The binder covers a mostly helical surface of L-2-amino-thiazoline-4-carboxylic acid hydrolase from Desulfovibrionaceae, where a strip of leucines, isoleucines and methionines runs among charged residues, with a loop at one edge. Against this target, our 65-residue minibinder lays two helices. All structures and binding outcomes here are computed predictions, and none comes from an experiment.

Target sequence: MSEETLRKELYAANENRAILYKLIFDAMVDEFGLEKAKEVMKKGIYKRGEQIGENFKQFAPANFSGLRDAFLGGIPDDTKMFAPTVTKCDAEGLDIEFDNCPLKNAWLKMGLSDEECATLCEVAGIIDFGTFQGAGFDFQMTALPEGSKEKCYLKIRSK

Starting binder: NLRIERQMEKLINDLEFHLMELPQAFKDRDVKAYRKAHANLQDFSIRNVQFKAQVAKEVAERAAQ

Predicted complex (target, then binder):
Amino acid sequence: MSEETLRKELYAANENRAILYKLIFDAMVDEFGLEKAKEVMKKGIYKRGEQIGENFKQFAPANFSGLRDAFLGGIPDDTKMFAPTVTKCDAEGLDIEFDNCPLKNAWLKMGLSDEECATLCEVAGIIDFGTFQGAGFDFQMTALPEGSKEKCYLKIRSK
Amino acid sequence: NLRIERQMEKLINDLEFHLMELPQAFKDRDVKAYRKAHANLQDFSIRNVQFKAQVAKEVAERAAQ
């Protein structure tokens, strides 16, 4: 099996992640209605984020260089899958922008509207709130508005 | 419905766990571990489809009461 074939499957697995998130969200909407579905799914994703955040507690409150290295080290294909850019890493904080979002790309490919994509991005993005807040940091995220290719901005600070 | 909420939480946990295994095996050039992680993810996709079908069935049954 060639490395190129394995890499293609790796990217397809992340595309499948988006599809499975959509299926789970649709089930929650069927059961609870739209507004409650968002609340319920965010709660579950936040809890998963907190589990991931256990891996980063060692860097709280201000080891931003260590946090940067550990977080980027978990991004598939030597970070290329999400194409992050570190725009700040100093004693004050860690800022990261993502130039690619495989999840949003997949949802757009499925034919979801900009509004539907924004909803799923909001819901899925809660995992980073769980992660960094659970690890002991202040965390803000700015999901970009309209447009096909979007950047997501992470702002991580000491509590 | 706490049962369905709990099932959803487990699906999210398992999805994210299996997706973490695959890139690590790829980075390590461990083809056996990669194939196992990939197969687990495919099995998980089946569980997800079954979950959606289960929820749709329960919603329909309640509506028919």

Each step makes one or two swaps in the template, the best binder so far. Swapped residues always belong to the binder, and their partners to the target.

## Step 1: N48T

Asn48, on the second helix, rests against target Leu20 and Ile24. How will threonine compare?

Result: The variant is superior by the score and becomes the template. Thr48 keeps both partners and adds target Leu23, probably because its methyl group suits this greasy patch better than an amide does.

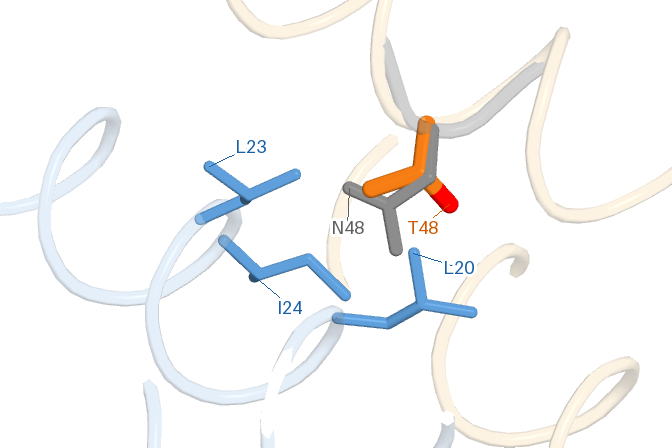
N48T, with the old side chain gray, the new one orange, and target Leu20, Leu23 and Ile24 blue. These views use one predicted model apiece and draw its polar contacts as dashes; the text counts only contacts that most of the models share.

## Step 2: F17Q

On the first helix, Phe17 only grazes target Arg48. What happens with a polar side chain there?

Result: The score is about level, so the template stays. Gln17 hydrogen-bonds to Arg48, but competition from water may leave little net gain.

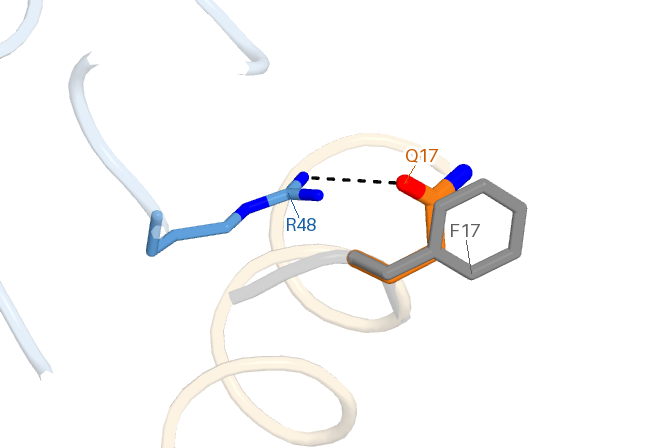
F17Q beside target Arg48.

## Step 3: L11P/E16R

Leu11 brushes target Ile24. Glu16 forms a salt bridge with target Arg17, hydrogen-bonds to Tyr21 and touches Arg48 and Ile127. What do proline and arginine do here?

Result: By the score, this pair is far inferior, and no reliable binding arrangement is predicted. Proline may disrupt the first helix, the target's arginines may repel the new one, or both.

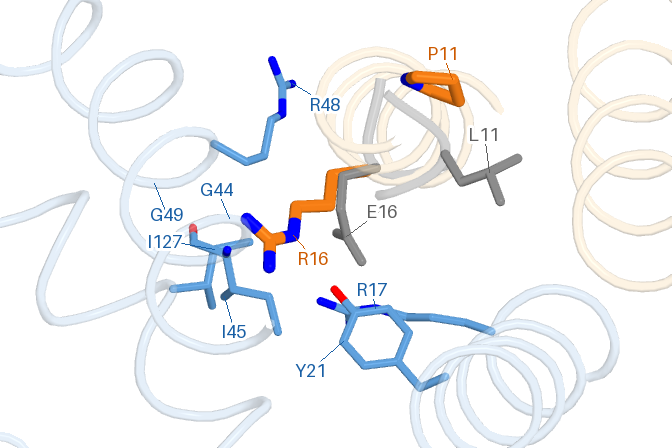
L11P/E16R overlaid on the template's pose, near target Arg17, Tyr21, Arg48 and Ile127.

## Step 4: F17D/R62Y

Phe17 skims target Arg48, while Arg62, late in the second helix, pairs with target Glu31. Suppose we add one charge and remove another?

Result: The design is far inferior by the score. Asp17 forms a salt bridge with Arg48, but Tyr62 has no lasting partner, and binder Asn1 loses its hydrogen bond to Glu31. Binder Glu16 also loses packing. These losses may outweigh the new bridge.

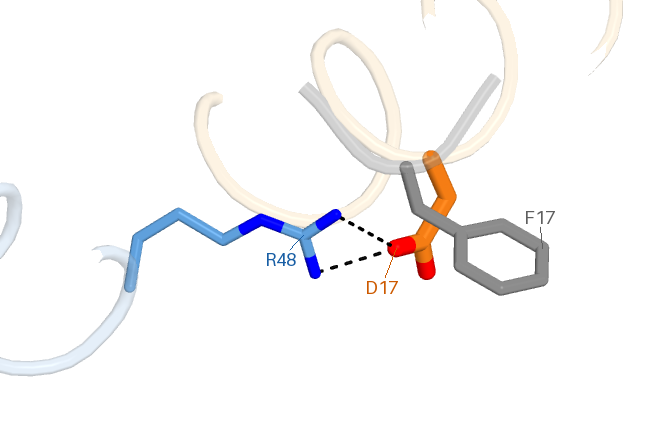
F17D next to target Arg48.

## Step 5: E16W/F17Q

Glu16 bonds to target Arg17 and Tyr21, and Phe17 lies near target Arg48. How does tryptophan fare alongside glutamine?

Result: Little changes in the score, and the template stands. Trp16 still hydrogen-bonds to Tyr21 and lies against target Arg17, Arg48, Ile52 and Ile127. Its broad ring may compensate for the missing salt bridge.

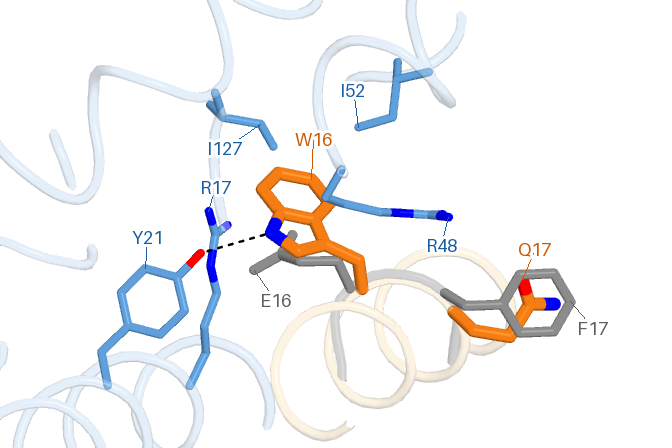
E16W/F17Q among target Arg17, Tyr21, Arg48, Ile52 and Ile127.

## Step 6: L19Y/V59Y

Leu19 meets target Ala13 and Arg17, and Val59 meets target Asp30. What comes of a tyrosine on each helix?

Result: The designs score alike, and neither swap is kept. Tyr19 trades Ala13 for target Asn14, while Tyr59 hardly reaches Asp30. The added bulk seems merely to rearrange contacts.

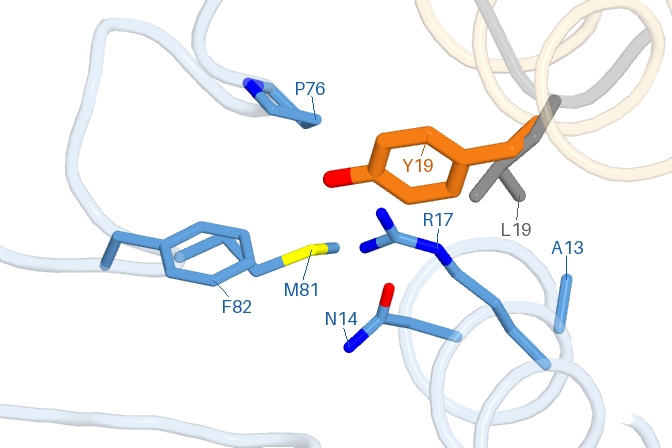
L19Y with target Ala13, Asn14, Arg17 and Pro76.

## Step 7: P23T/K27H

Late in the first helix, Pro23 contacts target Leu10 and Pro76, and Lys27 grazes target Gly73. Where do threonine and histidine leave us?

Result: Superior by the score, this becomes the template. Thr23 retains only Pro76, and His27 brushes target Asp78, so their contacts explain little. Removing proline may steady the helix, but neither swap is tested alone.

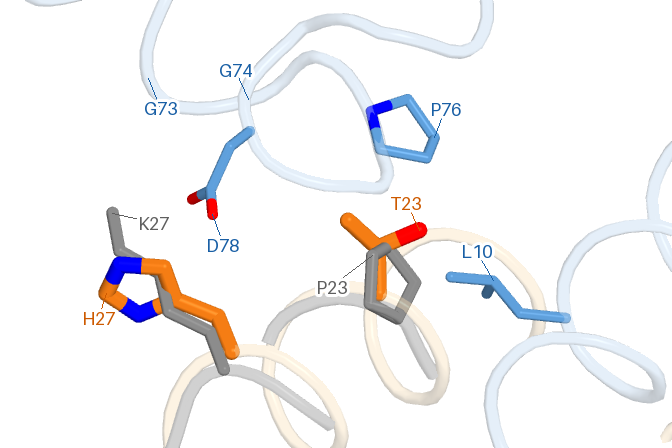
P23T/K27H near target Leu10, Gly73, Pro76 and Asp78.

## Step 8: I4L/V31L

Near the start of each helix, Ile4 touches target Glu31 and Val31 just reaches target Leu6. Does leucine at both make a difference?

Result: Hardly any by the score, so the template holds. Leu4 keeps Glu31 and Leu31 settles against Leu6, suggesting both sites tolerate modest changes in shape.

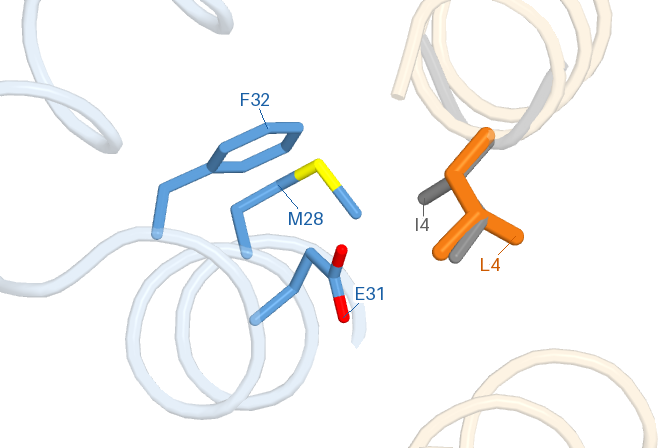
I4L beside target Met28, Glu31 and Phe32.

## Step 9: N1W/K52V

Terminal Asn1 hydrogen-bonds to target Glu31 and touches Phe32. Lys52 stretches over target Leu23, Asp26 and Ala27. What if both become hydrophobic?

Result: The pair is inferior by the score. Trp1 keeps only Phe32, and Val52 only Leu23. The lost hydrogen bond or valine's shorter reach could be responsible.

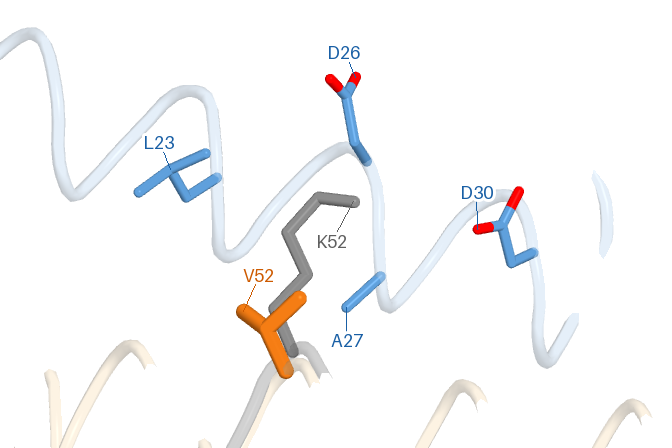
K52V with target Leu23, Asp26, Ala27 and Asp30.

## Step 10: N13D/M20Q

Asn13 lightly touches target Arg48 and Gln51, and Met20 also skims Arg48. What do an acid and an amide offer?

Result: The score is comparable, leaving the template in place. Gln20 hydrogen-bonds to Arg48 while Asp13 stays marginal. As in step 2, another bond to this arginine seems worth little.

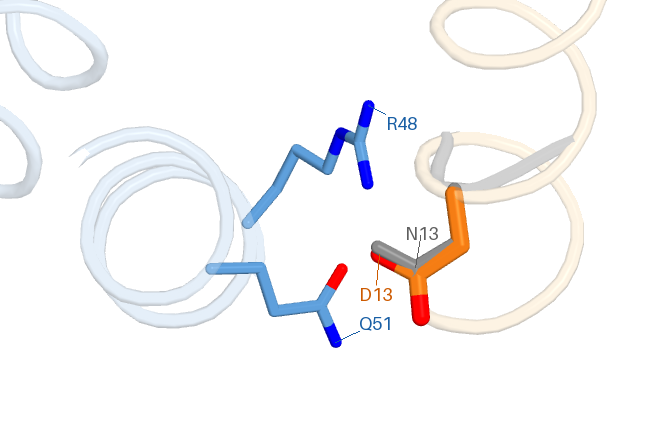
N13D near target Arg48 and Gln51.

## Step 11: F51I

Phe51, on the second helix, sits against target Ala27 and Met28. How does a smaller hydrophobic residue compare?

Result: Isoleucine is inferior by the score. It makes no persistent contact with the target, presumably because it cannot span the distance the ring covers.

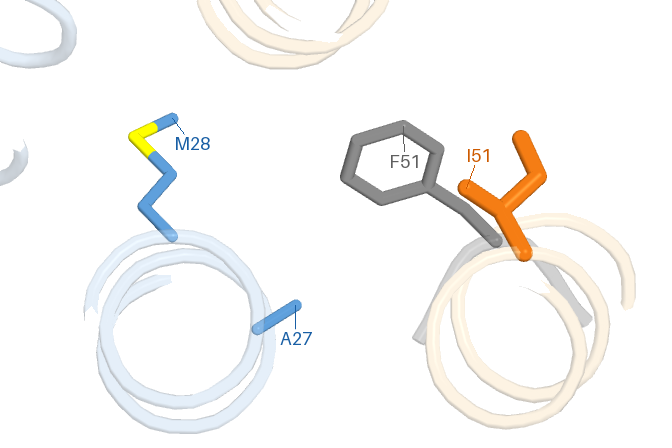
F51I opposite target Ala27 and Met28.

## Step 12: E9G/F51G

Glu9 covers target Gly44 and pairs with Lys47, while Phe51 meets target Ala27 and Met28. What follows when both become glycine?

Result: The score marks this variant as far inferior. The salt bridge and the ring's contacts disappear, and glycine's flexibility may also loosen both helices.

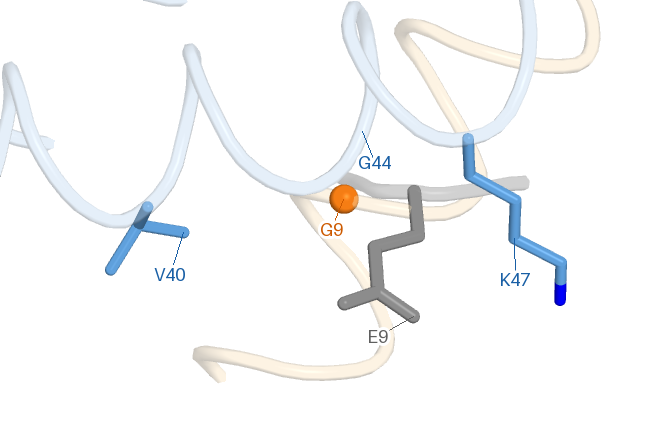
E9G with target Val40, Gly44 and Lys47.

## Step 13: H38S/S45T

Along the second helix, His38 touches target Glu9, and Ser45 hydrogen-bonds to target Asn16 while contacting Leu20. How do serine and threonine fare?

Result: They roughly tie with the template, which stays. Ser38 loses contact, whereas Thr45 preserves both interactions, probably because it retains a hydroxyl.

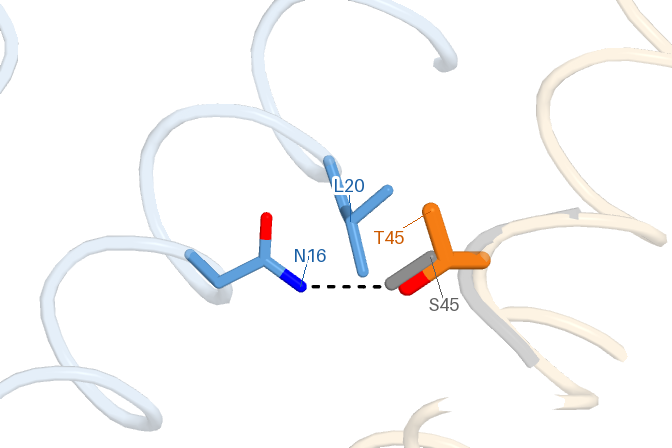
S45T beside target Asn16 and Leu20.

## Step 14: S45D

Ser45 still sits by target Asn16 and Leu20. What about a negative charge there?

Result: Again the score is similar and the template unchanged. Asp45 bonds to Asn16 but leaves Leu20, suggesting that several small hydrogen-bonding residues can serve.

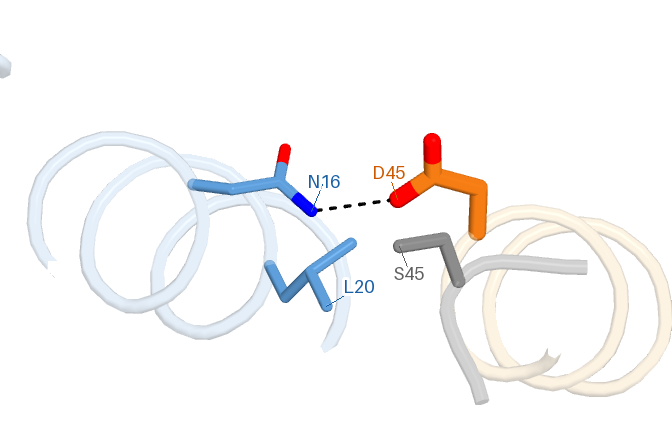
S45D beside target Asn16 and Leu20.

## Step 15: I12Q/F26V

On the first helix, Ile12 nestles against target Met41, Ile45 and Arg48, and Phe26 spans target Glu3, Leu6, Arg7 and Leu10. What if one turns polar and the other shrinks?

Result: The combination is far inferior by the score. Gln12 hydrogen-bonds to the Met41 backbone and touches Ile45, while Val26 reaches only the leucines. An amide in hydrophobic surroundings and the missing ring may both contribute.

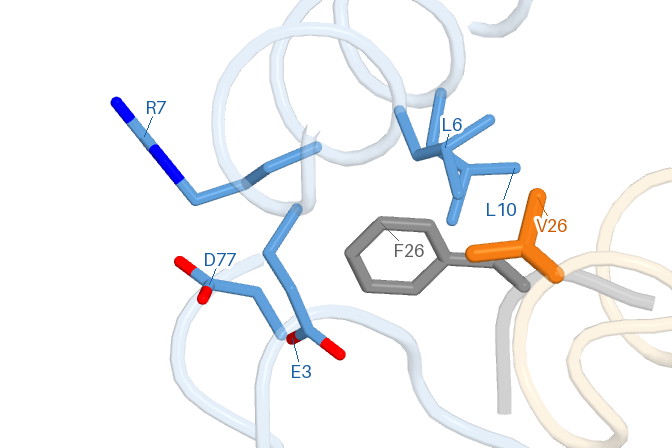
F26V among target Glu3, Leu6, Arg7 and Leu10.

## Step 16: F17Q/F44V

Phe17 grazes target Arg48, and Phe44 leans on target Leu20. What happens without these two rings?

Result: This design is superior by the score, and both swaps carry forward. Gln17 hydrogen-bonds to Arg48, Val44 scarcely meets Leu20, and binder Leu15 gains target Arg17. F17Q alone is neutral on an earlier template, hinting at F44V or the combination, though the contacts give no clear reason.

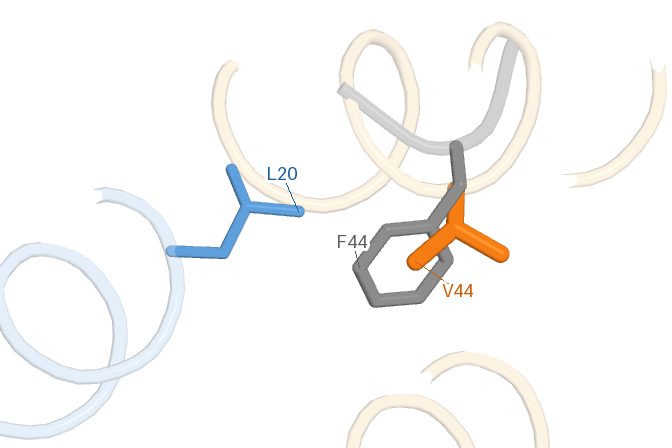
F44V next to target Leu20.

## Step 17: V55W

Val55, on the second helix, touches target Ala27. What does a much larger side chain do?

Result: The score barely moves, so valine stays. Trp55 only brushes target Glu31, and binder Phe51 shifts from target Met28 to Ile24. The tryptophan apparently finds no pocket.

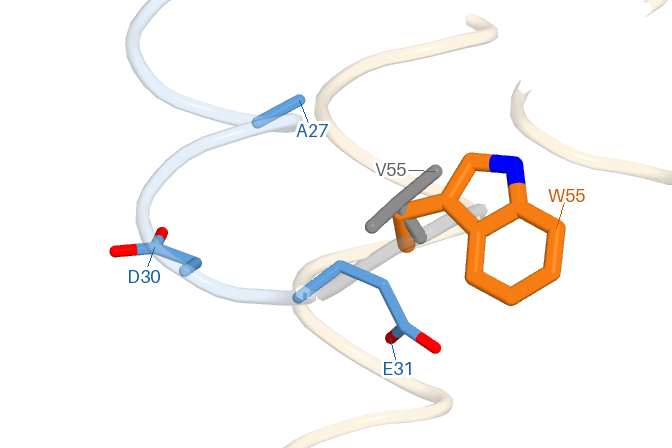
V55W near target Ala27, Asp30 and Glu31.

## Step 18: L15K/V49L

Leu15 lies against target Arg17, Leu20 and Tyr21, while Val49 skims target Leu23. How are lysine and leucine received?

Result: They are on a par with the template, which remains. Leu49 stays peripheral. Lys15 brings like charge near Arg17 but keeps Leu20 and Tyr21, its hydrocarbon stem perhaps standing in for leucine.

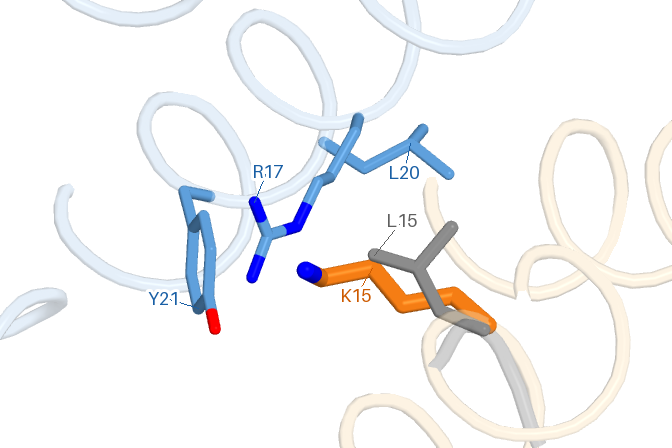
L15K with target Arg17, Leu20 and Tyr21.

## Step 19: T23S/V49E

Thr23 contacts target Pro76, and Val49 just reaches target Leu23. What do serine and glutamate change?

Result: Very little by the score, and neither is kept. Both contacts persist, suggesting that threonine's methyl is dispensable and position 49 is permissive.

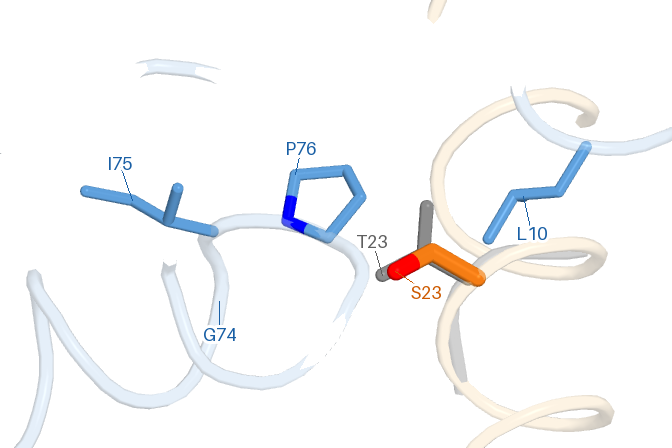
T23S near target Leu10, Gly74, Ile75 and Pro76.

## What the target wants

The best design, from step 16, carries F17Q/P23T/K27H/F44V/N48T. It is far superior to the start by the score, and its interface is predicted with confidence.

Final binder: NLRIERQMEKLINDLEQHLMELTQAFHDRDVKAYRKAHANLQDVSIRTVQFKAQVAKEVAERAAQ

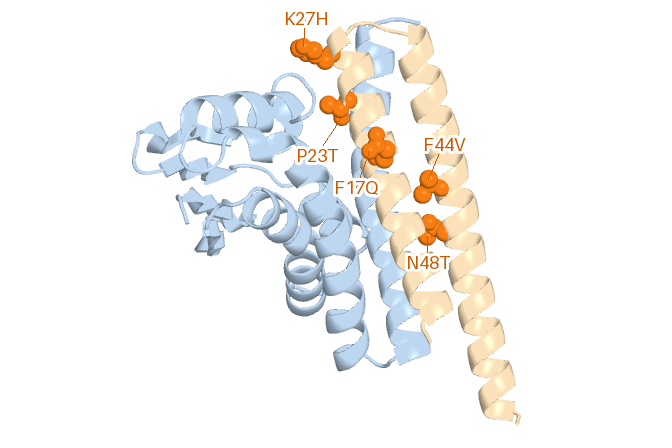
The final complex, with the target pale blue, the binder pale orange and the swapped side chains as orange spheres.

On the binder's first helix, the predictions favor a hydrophobic face built from Met8, Ile12, Leu15, Leu19 and Phe26, although Met8 is never varied and Ile12 and Phe26 are tested only together. On the second, they favor threonine over asparagine at 48 and phenylalanine's reach at 51. Around this core, the preferred design pairs binder Glu9 with target Lys47, and binder Asn1 and Arg62 with target Glu31.

Binder position 16 accepts glutamate or tryptophan, both bonding to target Tyr21, and position 45 accepts small polar partners for target Asn16. Thr23 with His27, and Gln17 with Val44, are favored as pairs. The predictions argue against shrinking Phe51 and, on the evidence of paired swaps, against shrinking Phe26, making position 12 polar, placing arginine at 16, abandoning the bonds to target Glu31, or putting proline or glycine within the helices.